# Minibinder design against a PadR family transcriptional regulator

The target is a PadR family transcriptional regulator from Planctomycetia.

Target sequence: MSLDVGIWRTELRRGLVELCVLAVLRDGEAYGYQIVEQLKRDARMDFTESTVYPVLARLHRDKYLTERRVRSAAGPPRRYFCLTETGCQRLEEMVCQWNEVSDRIRHLIHKGVA

Starting binder sequence: MSEKEKQRILNQAGDLVQAGELMASVPEVAPKLDVKKVEKLAKKFEKLEKKPLTEKVAEEFAKIAQEMREIIQ

The two are predicted to dock like this:
């Protein structure tokens, strides 16, 4: 018997990583570790570094993020990311799409309760 | 192999190399990572990026991408 929805949950979370990362950066710049910890703390979304960092790289390549390197006294510079103007626009569009899709799905799931 | 697919493969490899480099720069993450191999793959990517994007070069990028996936996951 397979009641395990783990594969589905993994795929669902993979589809939401970009939205979550962009949402964290709405509040200001952050480096990757801060993003991972904030998602865990504030949204209870426990994404790993191996999940978050490739998304950061892609968003940066696509110019949705800019990178600022901050000198560190002990070790490599910290690489902070913040949203570009186009990154902000993308986040706003994704939030609108998320709201629309989630509302439609909620209606379908709760059909017959109302 | 189309030009669009070759570019996608290059972009994927570049994203994974940058992800590895970002992880290598984080003290909390770097000890879990084969940082020497990340550096080797990053140098290989940089050299390969200078070549014309042929099907053979795209296959080399795909190999870099796969090796990086193994390192970071």
């Amino acid at each position: 018997m397979s009641l395990d929805v783990g594969i589905w949950r993994t795929e669902l979370r993979r589809g939401l990583v970009e939205l979550c990362v962009l949402a964290v950066l709405r509040d200001g710049e952050a480096y990757g570790y801060q993003i991972v910890e904030q998602l865990k703390r504030d949204a209870r979304m426990d994404f790993t570094e191996s999940t978050v960092y490739p998304v950061l790289a892609r968003l940066h390549r696509d110019k949705y993020l800019t990178e600022r390197r901050v000198r560190s006294a002990a070790g490599p510079p910290r690489r902070y990311f913040c949203l570009t103007e186009t990154g902000c626009q993308r986040l706003e569009e994704m939030v609108c799409q998320w709201n629309e899709v989630s509302d439609r799905i909620r209606h379908l799931i709760h059909k017959g309760v109302a | 192999m189309s030009e669009k697919e070759k570019q996608r493969i290059l972009n994927q490899a570049g994203d994974l190399v940058q992800a590895g480099e970002l992880m290598a720069s984080v003290p909390e993450v770097a000890p879990k990572l084969d940082v020497k191999k990340v550096e080797k793959l990053a140098k290989k990517f940089e050299k390969l990026e200078k070549k014309p994007l042929t099907e053979k070069v795209a296959e080399e990028f795909a190999k870099i991408a796969q090796e990086m996936r193994e390192i970071i996951q």

All structures and binding outcomes here are computer predictions, not measurements.

## Trial 1: Leucine 16 to proline

Leu16, in the binder's first helix, rests against the target's Pro54. With proline here, the model finds the design far less likely to bind. No reliable pose emerges, probably because proline lacks the backbone NH a helix needs and distorts the binding surface.

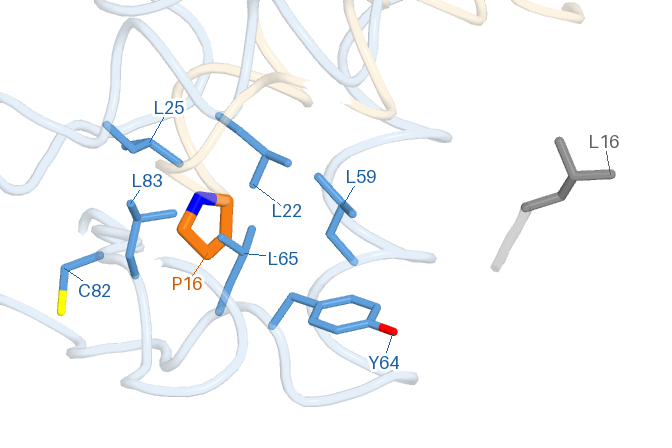
Leucine 16 to proline, overlaid on the earlier pose near target Leu59, Tyr64 and Leu65, with the old side chain gray, the new orange and target residues blue. Here and below, any dashes link polar atoms that lie close in one sampled model; the discussion ignores those that don't recur across predictions.

## Trial 2: Aspartate 15 to glutamine

The binder's Asp15, on the same helix, contacts target Ala57 and Arg58 and forms a salt bridge with Arg61. The mutant is much less likely to bind, by the model. Glutamine touches Arg58 and hydrogen-bonds to the Pro54 backbone, but the bridge disappears, as do target contacts from binder Asn11, Leu16 and Gln18. A neutral amide seems a poor partner for these arginines.

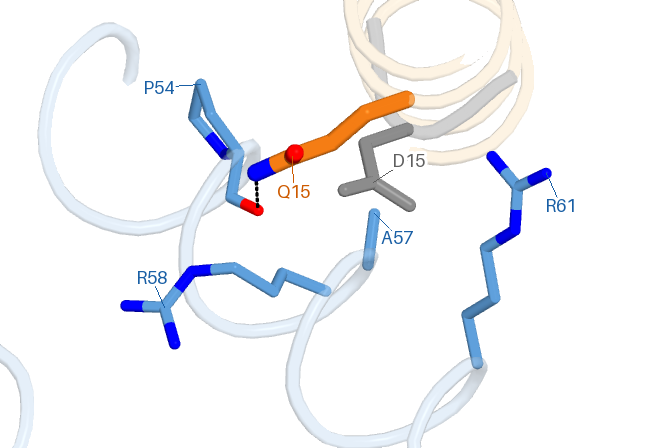
Aspartate 15 to glutamine, with target Pro54, Ala57, Arg58 and Arg61.

## Trial 3: Glutamine 18 to serine

One helical turn along, binder Gln18 lies against the target's Ala57 and hydrogen-bonds to His60. Serine makes binding far less likely in the model. The binder cannot be placed with confidence, perhaps because serine is too short to reach these partners.

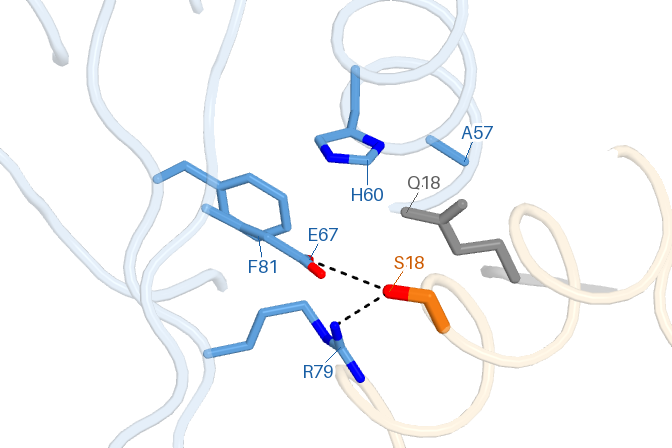
Glutamine 18 to serine, with target Ala57, His60 and Arg79.

## Trial 4: Leucine 22 to valine

Leu22 of the binder's first helix sits among the target's Tyr53, Arg79 and Phe81. The predicted likelihood of binding falls sharply with valine. It retains Tyr53 and Arg79 but loses Phe81 without gaining a polar bond, and its branching near the backbone may suit the helix poorly.

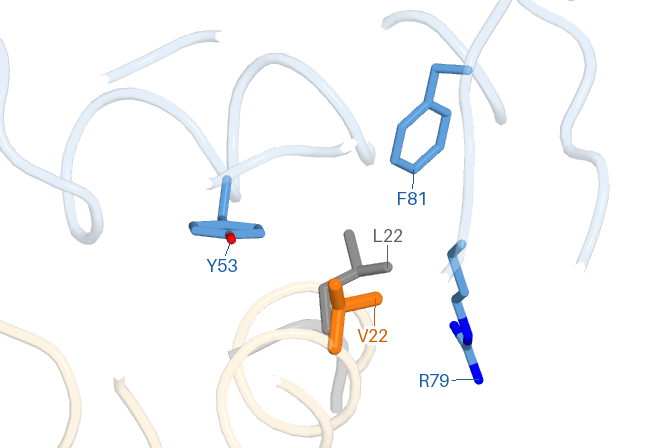
Leucine 22 to valine, with target Tyr53, Arg79 and Phe81.

## Trial 5: Glutamate 28 to aspartate

Glu28, in the binder loop after the first helix, leans on the target's Tyr33. By the model, the aspartate version is far less likely to bind. Its pose is uncertain. The charge is unchanged, which suggests that glutamate's extra reach matters.

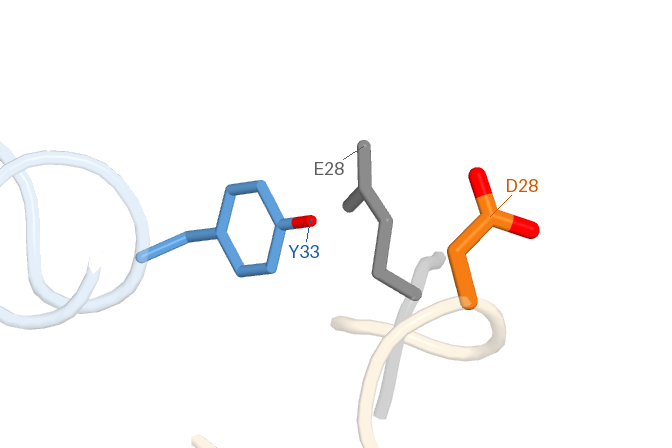
Glutamate 28 to aspartate, overlaid on the earlier pose beside target Tyr33.

## Trial 6: Aspartate 15 to glutamate

This mutation lengthens the binder acid that contacts target Ala57 and Arg58 and pairs with Arg61. The model rates the result less likely to bind. Glutamate touches Pro54 and Arg58, and its salt bridge moves to Arg58. The shorter acid apparently fits better, so the starting design remains the current lead.

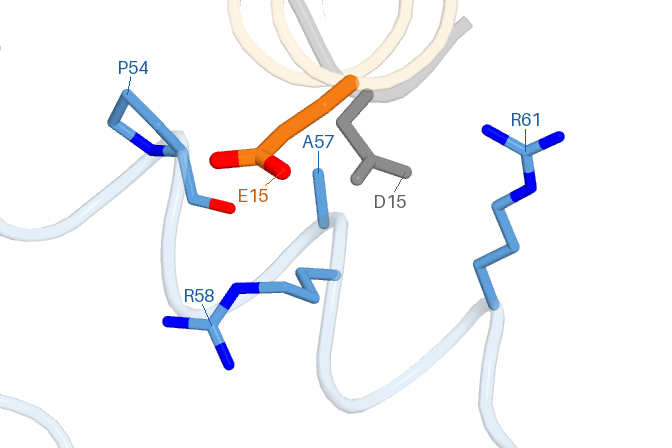
Aspartate 15 to glutamate, with target Pro54, Ala57, Arg58 and Arg61.

## Trial 7: Glutamate 21 to leucine

Glu21, in the binder's first helix, only grazes the target's Arg79. With leucine, the design is more likely to bind, by the model, and becomes the current lead. Leucine also just brushes Arg79, while binder Gln18 leaves target Ala57. These contacts do not explain the gain, though leucine may help steady the helix.

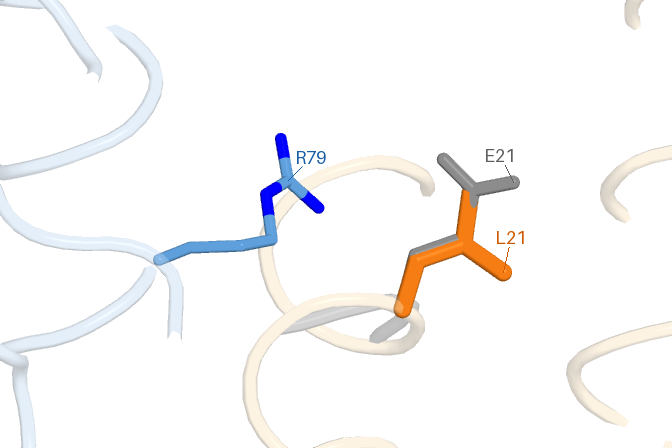
Glutamate 21 to leucine, with target Arg79.

## Trial 8: Alanine 19 to arginine

The binder's small Ala19 nestles against target Tyr53 and Pro54. Arginine leaves the design much less likely to bind in the model. No dependable pose is found, and a long, charged side chain probably has no room where the two helices meet.

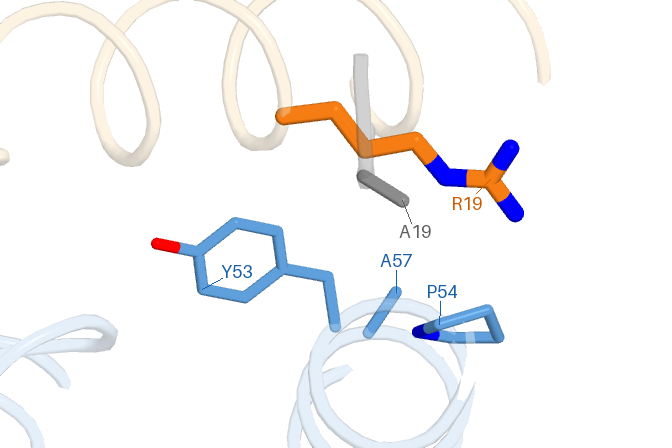
Alanine 19 to arginine, with target Tyr53, Pro54 and Ala57.

## Trial 9: Leucine 22 to serine

In the current lead, binder Leu22 still touches target Tyr53, Arg79 and Phe81. The serine mutant is about as likely to bind, by the model, and is not carried forward. Serine keeps Tyr53 and hydrogen-bonds to Arg79, while binder Val26 picks up target Tyr31. These may offset the lost Phe81 contact, a compensation that valine lacked.

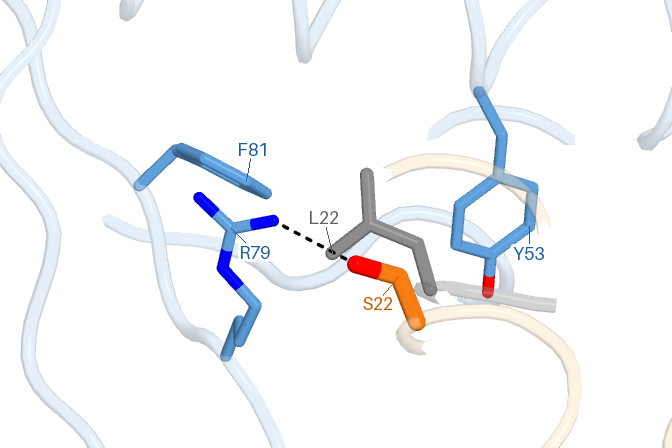
Leucine 22 to serine, with target Tyr53, Arg79 and Phe81.

## Trial 10: Glutamine 18 to aspartate

Binder Gln18 hydrogen-bonds to the target's Arg79 in the current lead. Aspartate makes the design less likely to bind, according to the model. It contacts Ala57 and forms a salt bridge with Arg79, but binder Val26 loses target Tyr33. As with serine, a shorter side chain may fit poorly here, even with a complementary charge.

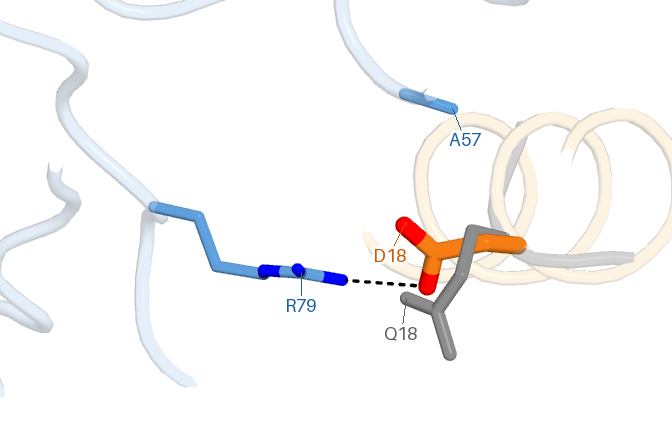
Glutamine 18 to aspartate, with target Ala57 and Arg79.

## Trial 11: Aspartate 15 to glutamate, with Leu21

This mutation returns on the current lead, whose Asp15 contacts target Ala57 and Arg58 and bridges to Arg61. Binding becomes far less likely by the model. Glutamate keeps Arg58 and the Arg61 bridge, yet binder Asn11, Leu16 and Val26 lose target Arg61, Pro54 and Tyr33, respectively. Despite new contacts elsewhere, the extra length seems to shift the helix unfavorably.

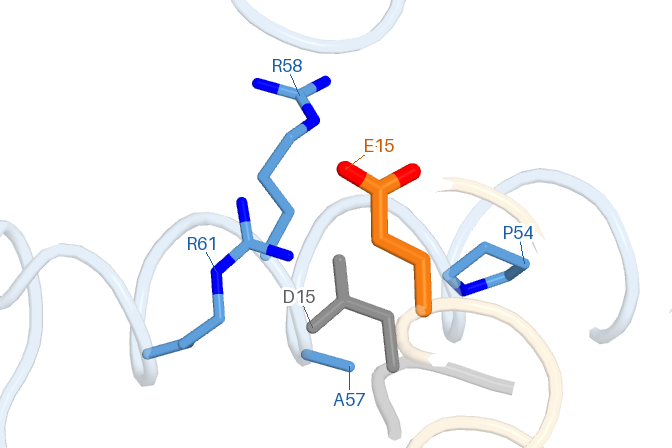
Aspartate 15 to glutamate, with target Pro54, Ala57, Arg58 and Arg61.

## Trial 12: Valine 26 to leucine

Val26, at the start of the binder's loop, rests on the target's Tyr33. The model judges the leucine mutant much less likely to bind. It has no well-defined pose. Both residues are hydrophobic, so the cause may be leucine's bulk or a change in loop shape.

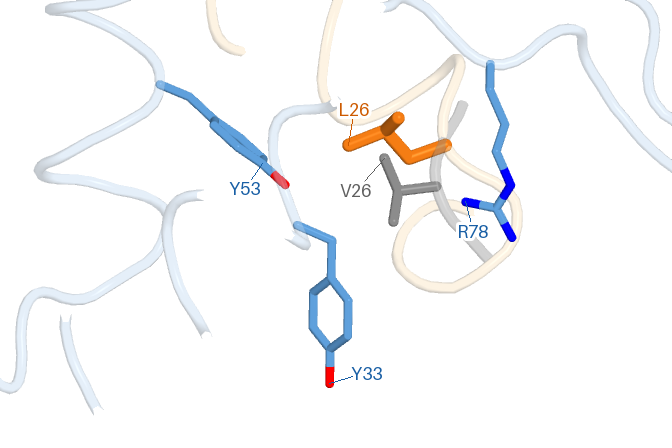
Valine 26 to leucine, with target Tyr33, Tyr53 and Arg78.

## Trial 13: Leucine 22 to tryptophan

An aromatic side chain replaces the binder leucine that touches target Tyr53, Arg79 and Phe81. By the model, this design is more likely to bind, and it becomes the current lead, retaining Leu21. Tryptophan keeps those partners and adds Leu56, Ala57 and His60. Binder Gln18 regains target Ala57, while binder Val26 leaves target Tyr33. The broad ring appears to fill a hollow between the target's helix and strands that leucine only partly occupies.

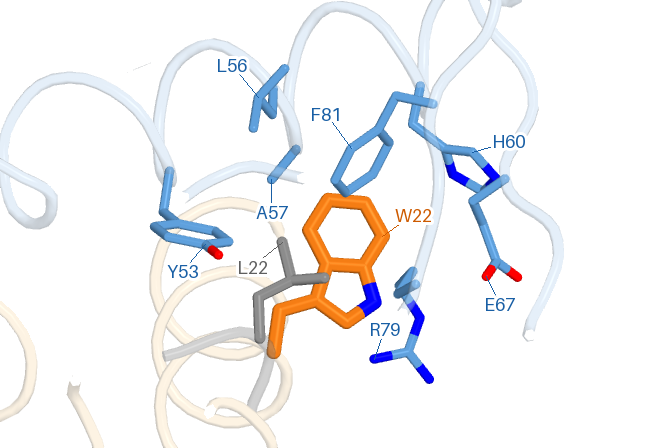
Leucine 22 to tryptophan, with target Tyr53, Leu56, Ala57, His60, Arg79 and Phe81.

## Trial 14: Glutamate 28 to isoleucine

In the current lead, binder Glu28 both lies on target Tyr33 and forms a salt bridge with Arg78. Isoleucine makes binding far less likely, by the model. The pose is unresolved, plausibly because a hydrocarbon side chain cannot replace that charge pair.

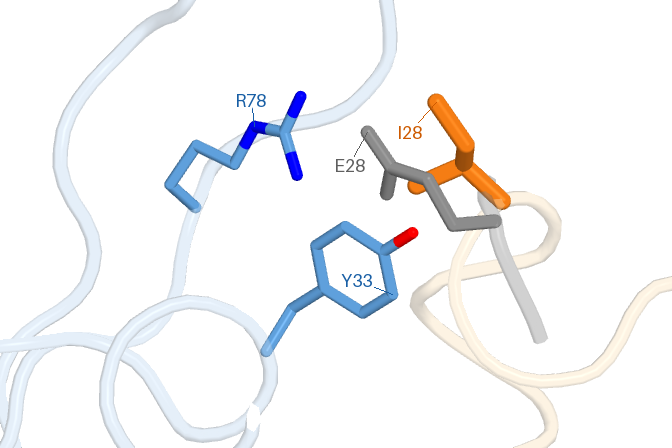
Glutamate 28 to isoleucine, overlaid on the earlier pose beside target Tyr33 and Arg78.

## Trial 15: Methionine 23 to histidine

Met23, late in the binder's first helix, lies along the target's Glu49 and Tyr53. With histidine, the modelled likelihood of binding drops steeply. No convincing pose remains. A rigid, polar ring probably cannot follow this surface as flexible, nonpolar methionine does.

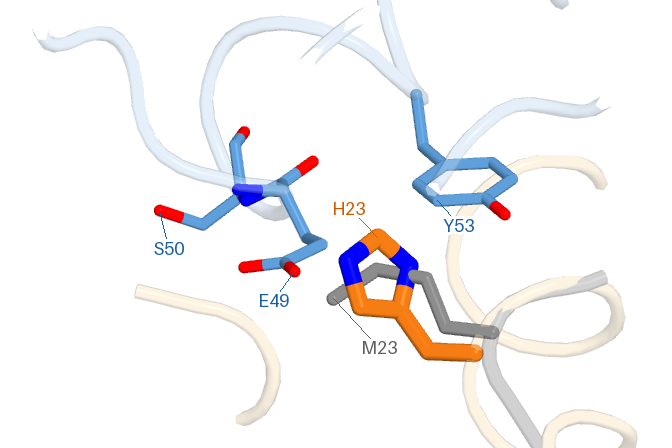
Methionine 23 to histidine, overlaid on the earlier pose beside target Glu49, Ser50 and Tyr53.

## Trial 16: Glutamate 28 to arginine

This mutation reverses the charge of the binder residue that meets target Tyr33 and pairs with Arg78. The design is much less likely to bind in the model. It has no settled pose, consistent with repulsion from Arg78 replacing attraction.

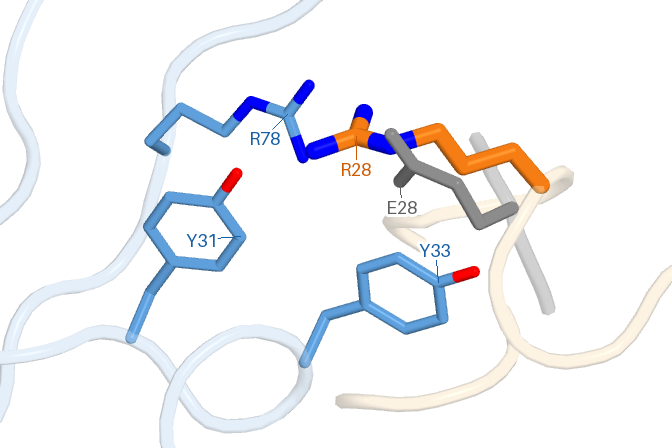
Glutamate 28 to arginine, overlaid on the earlier pose beside target Tyr31, Tyr33 and Arg78.

## Trial 17: Tryptophan 22 to tyrosine

The binder's Trp22 contacts target Tyr53, Leu56, Ala57, His60, Arg79 and Phe81. The model considers the tyrosine version far less likely to bind. It yields no trustworthy pose. Aromatic character is evidently insufficient, and tyrosine's narrower ring and projecting hydroxyl may not match the hollow.

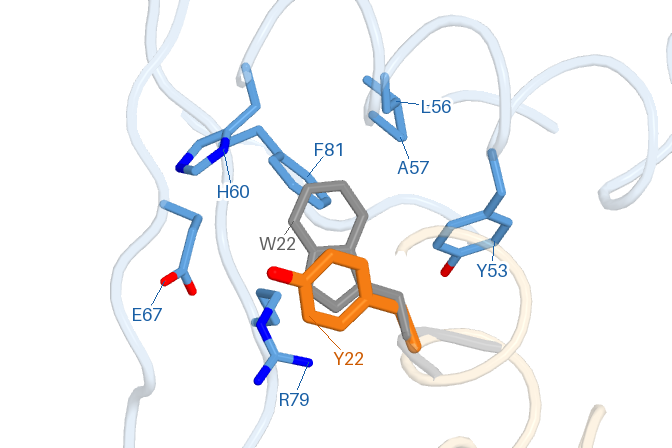
Tryptophan 22 to tyrosine, overlaid on the earlier pose among target Tyr53, Leu56, His60, Arg79 and Phe81.

## Trial 18: Proline 27 to arginine

Pro27, in the binder's loop, sits against Pro76 in a target loop. Binding is much less likely with arginine, by the model. The placement is uncertain. Removing proline may loosen the loop, and the added positive charge would lie near the target's Arg78.

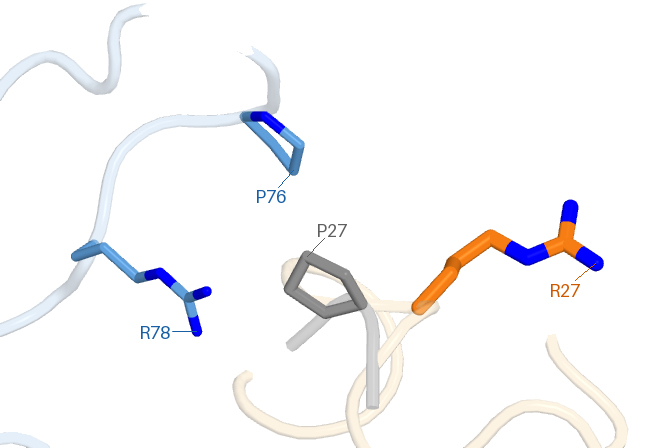
Proline 27 to arginine, overlaid on the earlier pose beside target Pro76 and Arg78.

## Trial 19: Glutamate 28 to valine

A small, branched residue replaces binder Glu28, the partner of target Tyr33 and Arg78. The model finds the mutant far less likely to bind. Again no reliable pose emerges. Together, the mutations here suggest that both length and negative charge are needed.

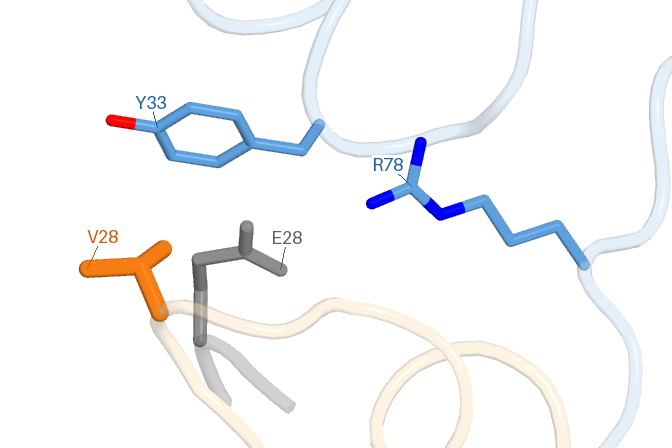
Glutamate 28 to valine, with target Tyr33 and Arg78.

## The final design

The best design comes from trial 13 and carries glutamate 21 to leucine and leucine 22 to tryptophan. By the model, it is more likely to bind than the starting design, and its interface is predicted with confidence.

Final binder sequence: MSEKEKQRILNQAGDLVQAGLWMASVPEVAPKLDVKKVEKLAKKFEKLEKKPLTEKVAEEFAKIAQEMREIIQ

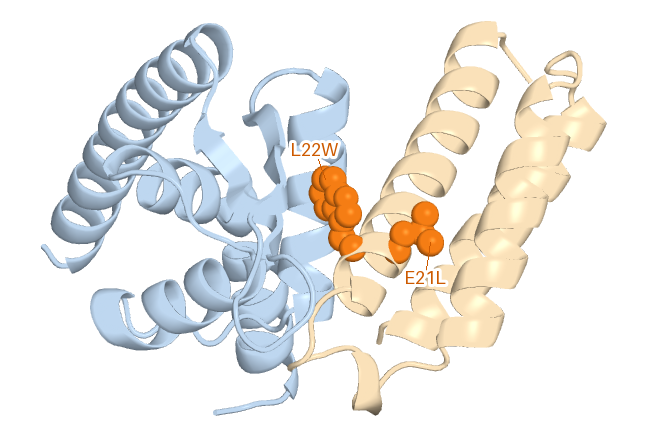
The final complex, with the target pale blue, the binder pale orange and the mutated side chains as orange spheres.

## What the target wants

The predictions favor a binder helix with tryptophan at position 22, filling the hollow around target Tyr53, His60, Arg79 and Phe81. Around it, they favor nonpolar Leu16, small Ala19 and flexible Met23, which together cover target Pro54, Tyr53 and Glu49. Glutamine is preferred to shorter polar residues at binder position 18, and leucine to glutamate at 21, although the latter makes little contact.

Two acids flank this core, each with a preferred length: binder Asp15 for target Arg61, and binder Glu28 for target Arg78 and Tyr33. The binder's loop fares best with Val26 and Pro27 retained.

The predictions argue against resizing or neutralizing either acid, placing proline within the helix, introducing arginine at binder positions 19, 27 or 28, or assuming that tyrosine can stand in for tryptophan.